# Antibody changes against a Corynebacterium flavodoxin domain-containing protein

The binder covers a surface made mostly of loops, where exposed phenylalanine and methionine side chains lie among glycines and polar residues, flanked by lysine-bearing helices. This surface belongs to a flavodoxin domain-containing protein from Corynebacterium, and the binder is an antibody Fv. All structures and binding outcomes here come from computation, and none has been measured.

Target sequence: MKSVIITESYFGNTATIAEELAAGLTDAGAEATVLTAEDALNGPGSSADLVILAAPTHNMGLPTEKTRAQATEKGAGRGSGAGVREWIDAASGSDARIIAVSTTTGGFMAGSAAKAAVKALKKKGVTADRGEDFTVTDVPGPLAEGEKERARAWARTLL

Starting antibody: VH: EVQLQQSGAELVKPGASVKLSCKASGYTLTNTKVYWVKQRPGQGPEWIGEIDTADDDTKFNEKFKSKATLTVDKSSSTAYIQLSSLTSEDSAVYYCSSVRYSFYLSRLYYYWGQGTTLTVSS VL: DVVMTQTPKFLLVSAGDRVTITCKASQSVDRYVAWYQQKPGQSPKLLIYYASRRYTGVPDRFTGSGYGTDFTFTISAVQAEDLAVYFCQQGKSYPLTFGGGTKLEIK

The two are predicted to dock like this:
Amino acid sequence: MKSVIITESYFGNTATIAEELAAGLTDAGAEATVLTAEDALNGPGSSADLVILAAPTHNMGLPTEKTRAQATEKGAGRGSGAGVREWIDAASGSDARIIAVSTTTGGFMAGSAAKAAVKALKKKGVTADRGEDFTVTDVPGPLAEGEKERARAWARTLL
Amino acid sequence: EVQLQQSGAELVKPGASVKLSCKASGYTLTNTKVYWVKQRPGQGPEWIGEIDTADDDTKFNEKFKSKATLTVDKSSSTAYIQLSSLTSEDSAVYYCSSVRYSFYLSRLYYYWGQGTTLTVSS
Amino acid sequence: DVVMTQTPKFLLVSAGDRVTITCKASQSVDRYVAWYQQKPGQSPKLLIYYASRRYTGVPDRFTGSGYGTDFTFTISAVQAEDLAVYFCQQGKSYPLTFGGGTKLEIK
Repeated sequence: MKSVIITESYFGNTATIAEELAAGLTDAGAEATVLTAEDALNGPGSSADLVILAAPTHNMGLPTEKTRAQATEKGAGRGSGAGVREWIDAASGSDARIIAVSTTTGGFMAGSAAKAAVKALKKKGVTADRGEDFTVTDVPGPLAEGEKERARAWARTLL
Repeated sequence: EVQLQQSGAELVKPGASVKLSCKASGYTLTNTKVYWVKQRPGQGPEWIGEIDTADDDTKFNEKFKSKATLTVDKSSSTAYIQLSSLTSEDSAVYYCSSVRYSFYLSRLYYYWGQGTTLTVSS
Repeated sequence: DVVMTQTPKFLLVSAGDRVTITCKASQSVDRYVAWYQQKPGQSPKLLIYYASRRYTGVPDRFTGSGYGTDFTFTISAVQAEDLAVYFCQQGKSYPLTFGGGTKLEIK
């Protein structure tokens, strides 16, 4: 089984989750590759059986050009012009299983980039499932205790 | 000033329907979640359900799924709950609340309306 | 549904006393617990979310802790204005559910 994790990250938390997901898929016997959304958009199409979209939650949803600029103002590294929202905008029908996950500041009181991604894909006629939300303690992080381990364990269950 | 203004008290007959409103002022109900809560005197609150204003997705407590309908008019920043087939068990205070997280300010914004008293009486 | 069992139901204390209220969830809710204060005739007010984070403007005397199924809310030195009903809420699993409440009275 081939899998790809397509990620967008500004403070490293979502990138860390993506690496843990890849490790969990590898633990379960899958091939797992992590790409930035920008690299996925600029490269050849994917033949993966499983695609995981991993994005941080900005203002209850997916990052936008405006919130990416805000991440830079808050000390993030160079922001990308393209992220998961842009990957979804370019998406077309696919036989791949698509799952969306996100990092977020907390449970029922926080939004979810994963939920936003699934809805955006549905509007394009592309089926996707909402996966897990992983908690950050603050905007720059760190991830809440145990979330890396939870991500790896959850990924083992996907096969 | 930011607040949620709920519609006034309602006195209705059994079997009727009622639509209660919850208007945001000082902000818009975009990229927020709106919760609805029922509270009878001397009892703890009951979560009725929520609506995500980004996509109008709703979640309900199964107890209220056939009783309540949730909507949002984004142009007026007003959330609504419609309660149908009213009985005396529906007499309560109904609260709305809204929640959003500001990425830039690293801040949770959680507001409650003042509540609307619904009385169902013959 | 996740049942939130809140204890005690009533507390009568003196100003300056330490108050402890507990909630036990019927299954793990990780850290997705909030604590509310509701004064007579008012809407609920959020005090604590994510088990231990104080909401903006909430005084330091209010604290929360816990993980999994067991959660604690503490008022370190009760003041007269703390007269209210307090309740927990879990936010992990739908439907979101509340504890039965604890009425706090000050002598």

Numbering is sequential along each chain, with no antibody numbering scheme. Each mutant is made from the running best, initially the starting antibody, and compared with it.

## Heavy-chain E50F

What happens when a CDR-H2 glutamate becomes phenylalanine?

Prediction: The change is predicted to be neutral, and the running best stays. Neither side chain touches the target consistently, so the ring apparently finds no partner. Elsewhere, heavy-chain F103 adds a contact with target N59.

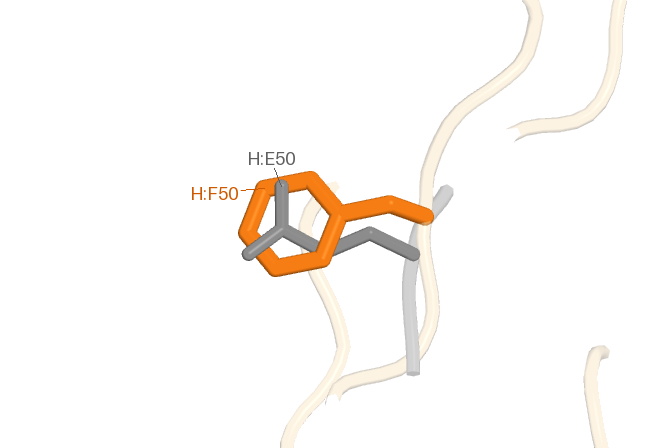
Heavy-chain E50F, with the old side chain gray and the new one orange; target residues, blue in these close-ups, are too distant to be drawn. Throughout, dashed lines are the polar contacts of just the one model drawn; the text counts only contacts that most of the models share.

## Heavy-chain D52Y + light-chain G91M

How do larger residues in CDR-H2 and CDR-L3 fare?

Prediction: The modelled interaction gets much weaker, and no reliable pose emerges. Heavy-chain D52 forms a salt bridge with target K115, which uncharged tyrosine cannot replace. Light-chain G91 only grazes target F108. The lost charge pair is a plausible cause, but the two changes are not separated.

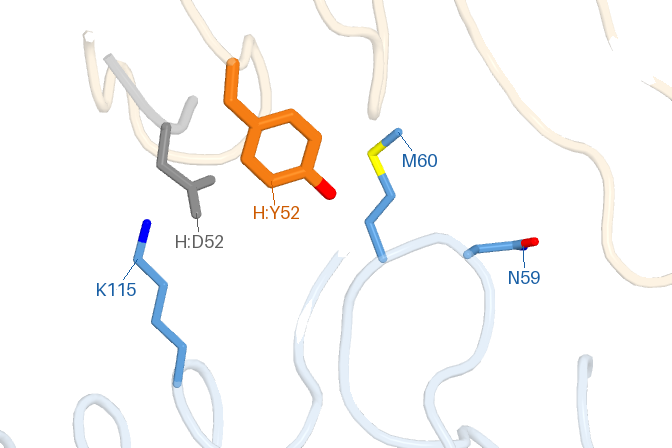
Heavy-chain D52Y with target N59, M60 and K115.

## Heavy-chain S106G + Y110E

What follows from placing glycine and glutamate in CDR-H3?

Prediction: The pair is computed to be strongly unfavorable, leaving the pose uncertain. Glycine lacks the hydroxyl of heavy-chain S106, which hydrogen-bonds to target K74. Glutamate puts a charge where heavy-chain Y110 rests against hydrophobic target M109. Either could contribute.

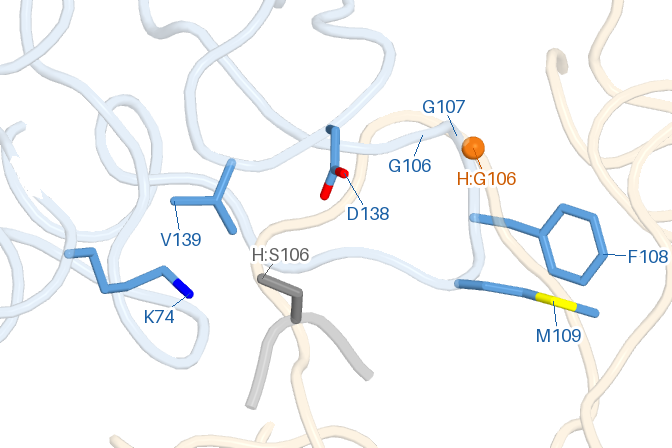
Heavy-chain S106G laid onto the earlier pose, with target residues including K74, M109 and V139.

## Light-chain Y50D + G91D

What do aspartates in CDR-L2 and CDR-L3 do?

Prediction: They are predicted to diminish binding. Light-chain position 50 trades faint contacts with target T135 and A144 for one with G106. Light-chain D91 presses against target F108, probably a poor neighbor for a carboxylate. Light-chain Y49, R53 and Q89 lose their contacts with target M109, T137 and F108, respectively.

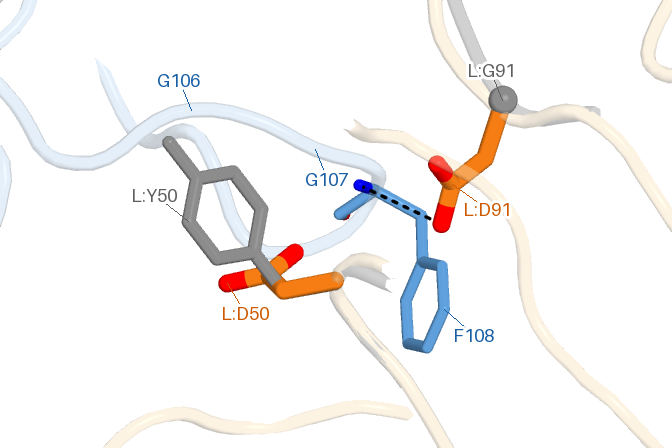
Light-chain Y50D + G91D, with the old binder laid onto the new pose beside target G106, G107 and F108.

## Heavy-chain S106D + light-chain G91P

How does the antibody respond to aspartate in CDR-H3 and proline in CDR-L3?

Prediction: This mutant is predicted to be highly deleterious and has no dependable pose. Aspartate could in principle pair with target K74, the serine's hydrogen-bond partner. Proline, however, restricts the backbone where glycine sits beside target F108. Which change does the damage is unresolved.

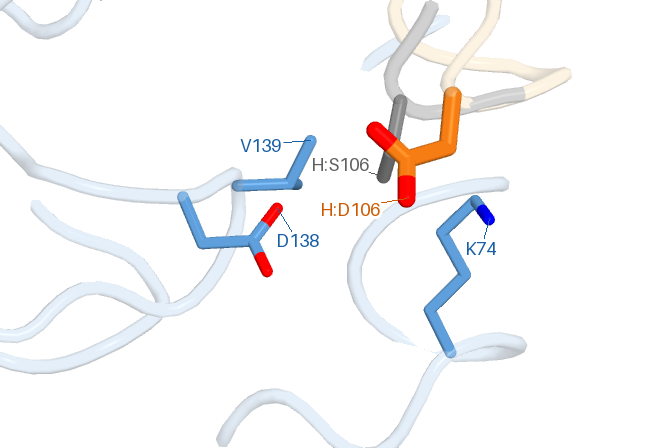
Heavy-chain S106D with target K74, D138 and V139.

## Heavy-chain F103V

What is the effect of valine in the middle of CDR-H3?

Prediction: The modelled interaction weakens sharply. Heavy-chain F103 lies against target F11, H58, Q70, A71 and V139, and its backbone hydrogen-bonds to N59. Valine is shorter and purely nonpolar, but without a trustworthy pose, the contacts cannot show why it fares this way.

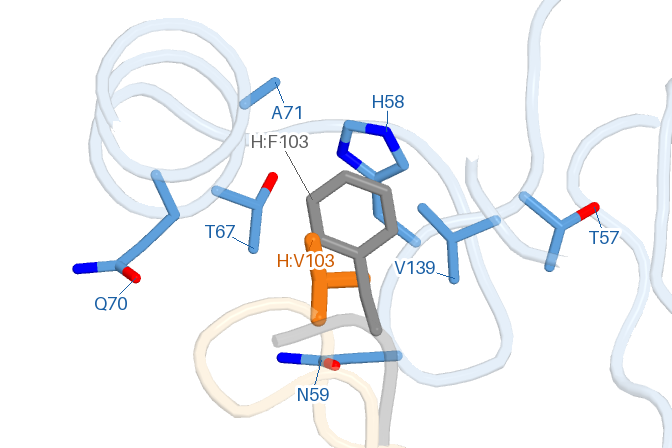
Heavy-chain F103V with target residues including H58, N59, Q70 and V139.

## Light-chain G91L

What if this CDR-L3 glycine becomes leucine?

Prediction: The change is computed to be unfavorable. Leucine offers more hydrophobic surface than the glycine that brushes target F108, yet no convincing pose results in this setting. The contacts leave the loss unexplained.

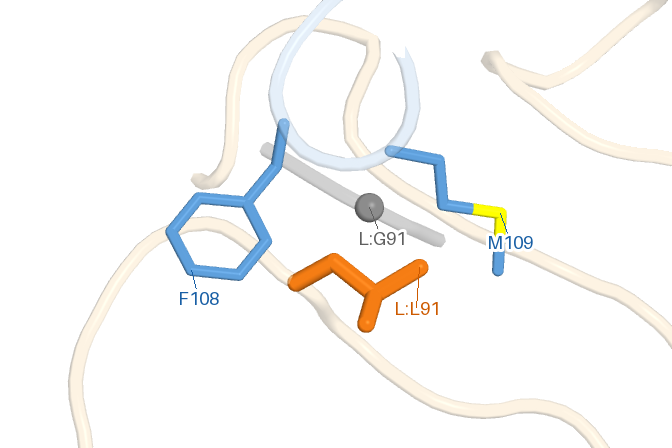
Light-chain G91L with target F108 and M109.

## Heavy-chain R100Y + Y110Q

What comes of adding one CDR-H3 tyrosine and removing another?

Prediction: The pair is predicted to boost binding and becomes the running best. Heavy-chain R100 touches only target M60, whereas Y100 lies against both N59 and M60 and hydrogen-bonds to N59. Heavy-chain Q110 gives up the tyrosine's contact with target M109, and heavy-chain Y35 loses its hydrogen bond to the target F108 backbone. A ring with a hydroxyl plausibly suits the mixed polar and nonpolar patch, though neither change is tested alone.

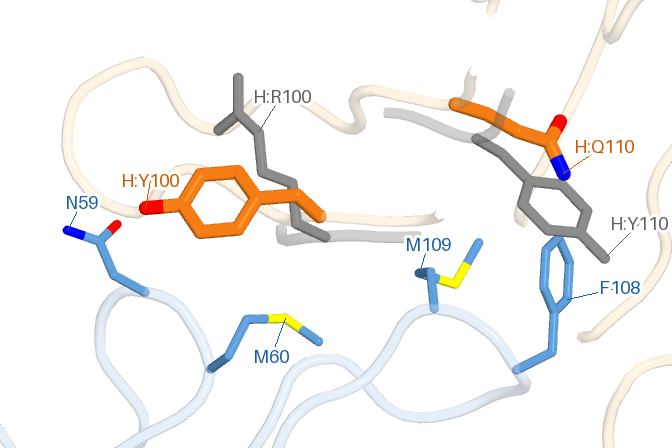
Heavy-chain R100Y + Y110Q with target N59, M60, F108 and M109.

## Heavy-chain S102T + L108N

How do threonine and asparagine fare in CDR-H3?

Prediction: Together they are predicted to diminish binding greatly, with no settled pose. Heavy-chain S102 only skims target N59, while heavy-chain L108 nestles against target M109. Polar asparagine may be a poor partner for methionine, although threonine's branching could also disturb the loop.

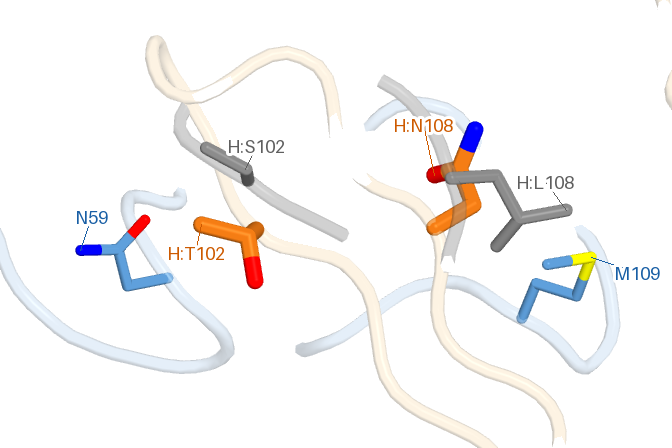
Heavy-chain S102T + L108N with target N59 and M109.

## Heavy-chain S102D + F103Y

What do a carboxylate and a hydroxyl do at these adjacent CDR-H3 positions?

Prediction: The modelled interaction gets weaker. Heavy-chain D102, like serine, hardly reaches target N59. Heavy-chain Y103 keeps target H58, V139 and the backbone bond to N59, but loses F11, T67, Q70, A71 and K74. Either change might shift the ring away from these partners.

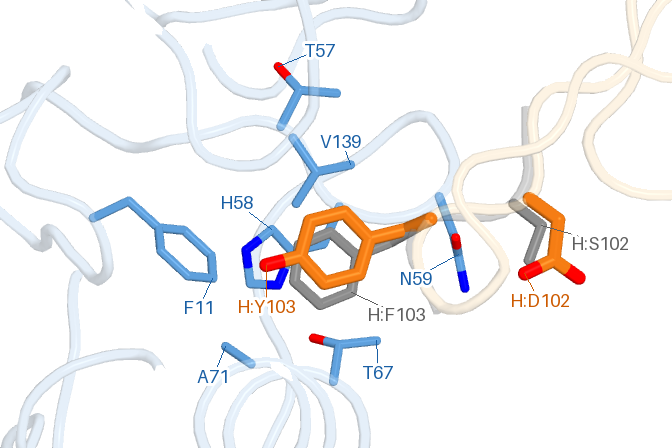
Heavy-chain S102D + F103Y with target residues including F11, H58, N59 and V139.

## Heavy-chain F103T

What happens with threonine at this CDR-H3 position?

Prediction: The change is predicted to be beneficial and is carried forward. Heavy-chain T103 retains target H58, V139 and the backbone bond to N59, and adds a hydrogen bond to the N59 backbone. Neighboring heavy-chain Y104 loses its bond to target E73 but now covers the surface the phenylalanine occupied, including F11.

Similarly sized valine cannot make that extra bond, which may explain the contrast, although it was tried before R100Y + Y110Q.

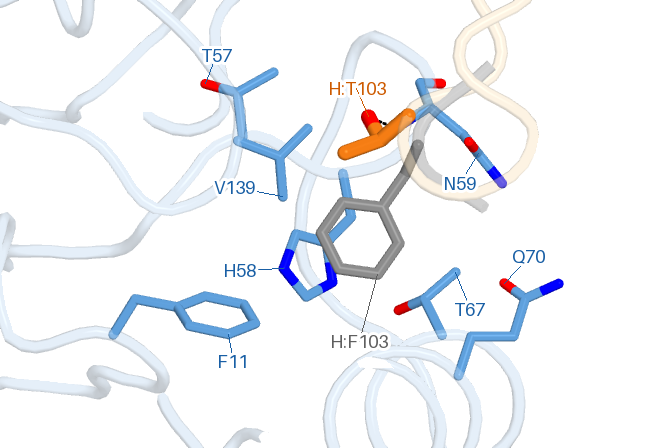
Heavy-chain F103T with target residues including F11, H58, N59 and V139.

## Heavy-chain Y104P + light-chain L96F

What results from proline in CDR-H3 and phenylalanine in CDR-L3?

Prediction: The combination is computed to be unfavorable. Heavy-chain Y104 spans target F11, H58, T67, Q70, A71, K74 and V139 and hydrogen-bonds to H58. Proline makes a backbone bond to K74 but loses F11, V139 and the H58 bond. Light-chain position 96 switches from target F108 to M109. Reduced coverage may matter at either site.

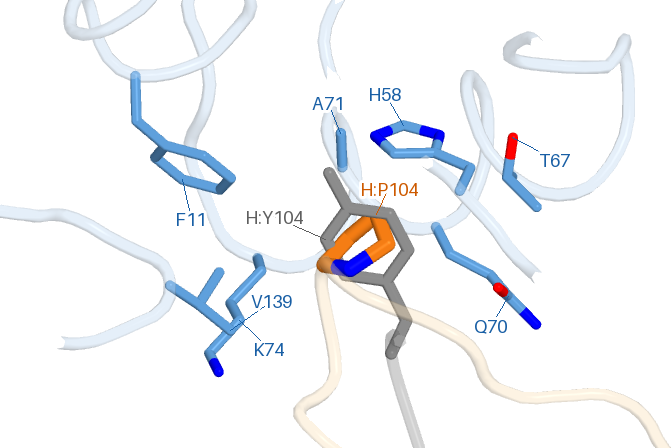
Heavy-chain Y104P with target residues including F11, H58, K74 and V139.

## Light-chain R31Y

How does tyrosine compare with arginine in CDR-L1?

Prediction: A neutral effect is predicted, so arginine stays. It has no consistent partner in the running best, and tyrosine only brushes target T105, T135, V136 and T137. Contacts gained and lost in the heavy chain seem to balance.

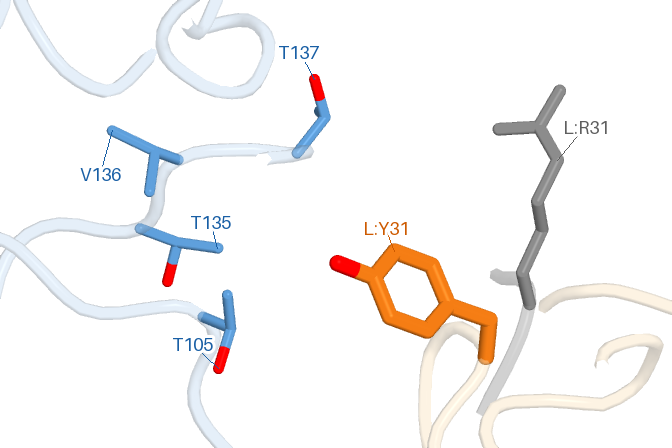
Light-chain R31Y with target T105, T135, V136 and T137.

## Heavy-chain Y104V

What does valine do in place of this CDR-H3 tyrosine?

Prediction: It is predicted to be strongly deleterious. Valine reaches only target H58, Q70 and A71, and heavy-chain T103 loses both bonds to target N59 and its contact with V139. New contacts from heavy-chain K33 and Y100 do not compensate. The tyrosine probably both fills this site and steadies its neighbor.

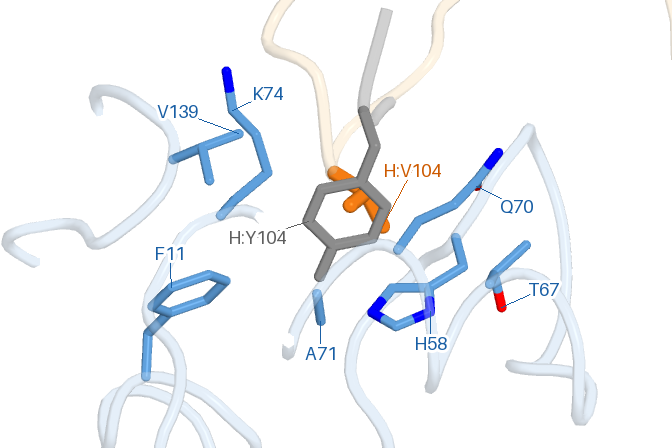
Heavy-chain Y104V with target residues including F11, H58, Q70 and A71.

## Heavy-chain E50F + light-chain G91L

What happens when these CDR-H2 and CDR-L3 changes are combined?

Prediction: The modelled interaction gets stronger, making this the running best. Heavy-chain F50 meets target F108, where glutamate has no regular contact. Light-chain L91 keeps the backbone hydrogen bond that glycine now makes with F108 and adds packing against F108 and M109. Heavy-chain K33 also engages target M60 and F108.

Earlier, E50F alone was predicted to be neutral and G91L deleterious. They may cooperate in enclosing F108, or they may depend on the intervening CDR-H3 changes.

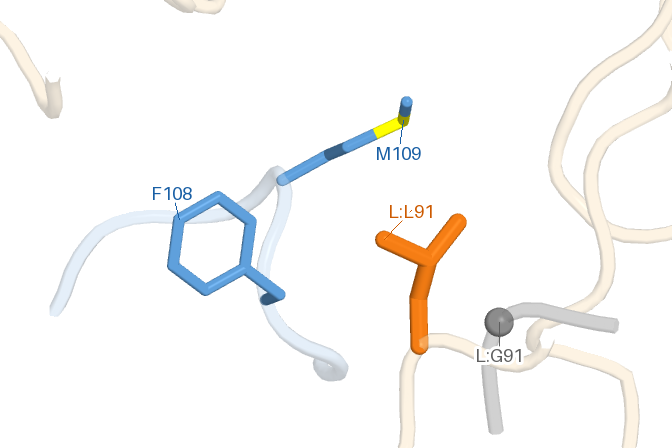
Light-chain G91L with target F108 and M109.

## The overall best design

The best design carries heavy-chain E50F + R100Y + F103T + Y110Q and light-chain G91L. It is predicted to bind far better than the starting antibody, with a confidently modelled interface.

Final antibody: VH: EVQLQQSGAELVKPGASVKLSCKASGYTLTNTKVYWVKQRPGQGPEWIGFIDTADDDTKFNEKFKSKATLTVDKSSSTAYIQLSSLTSEDSAVYYCSSVYYSTYLSRLYQYWGQGTTLTVSS VL: DVVMTQTPKFLLVSAGDRVTITCKASQSVDRYVAWYQQKPGQSPKLLIYYASRRYTGVPDRFTGSGYGTDFTFTISAVQAEDLAVYFCQQLKSYPLTFGGGTKLEIK

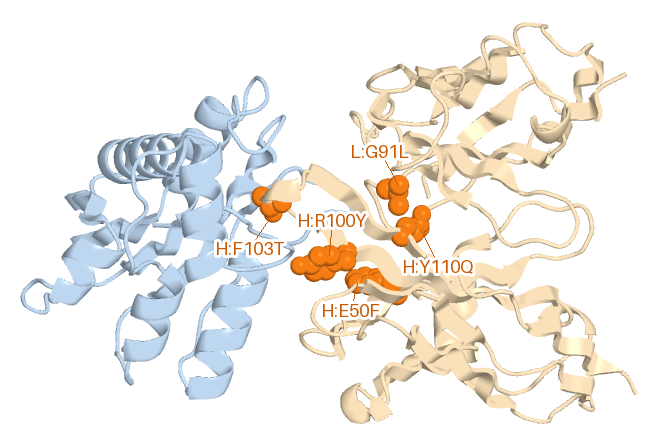
The final complex, with the target pale blue, the binder pale orange and side chains that differ from the start shown as orange spheres.

## What this target wants from a binder

The predictions favor a hydrophobic enclosure for target F108 and M109. Heavy-chain Y35 and F50 and light-chain L91, Y94 and L96 surround F108, while heavy-chain V99 and L108 and light-chain L91 meet M109.

Around target H58, N59 and M60, they favor aromatic residues mixed with hydrogen bonding: tyrosine at heavy-chain 100, a small hydroxyl-bearing residue at 103, and a tyrosine at 104 that extends toward target F11 and the helix bearing Q70.

Target K115 is matched by acidic heavy-chain D52, D55 and D57. Light-chain R31, Y32 and Y50 supply hydrogen bonds to exposed target backbone around T105, G106, V136 and T137.

The predictions argue against valine at heavy-chain 103 or 104. Less certainly, because these changes come in pairs, they disfavor removing heavy-chain D52 or S106, making heavy-chain 108 polar, or placing aspartate or proline at light-chain 91. A change's predicted value can depend on its surroundings, so it is best judged in the design that will carry it.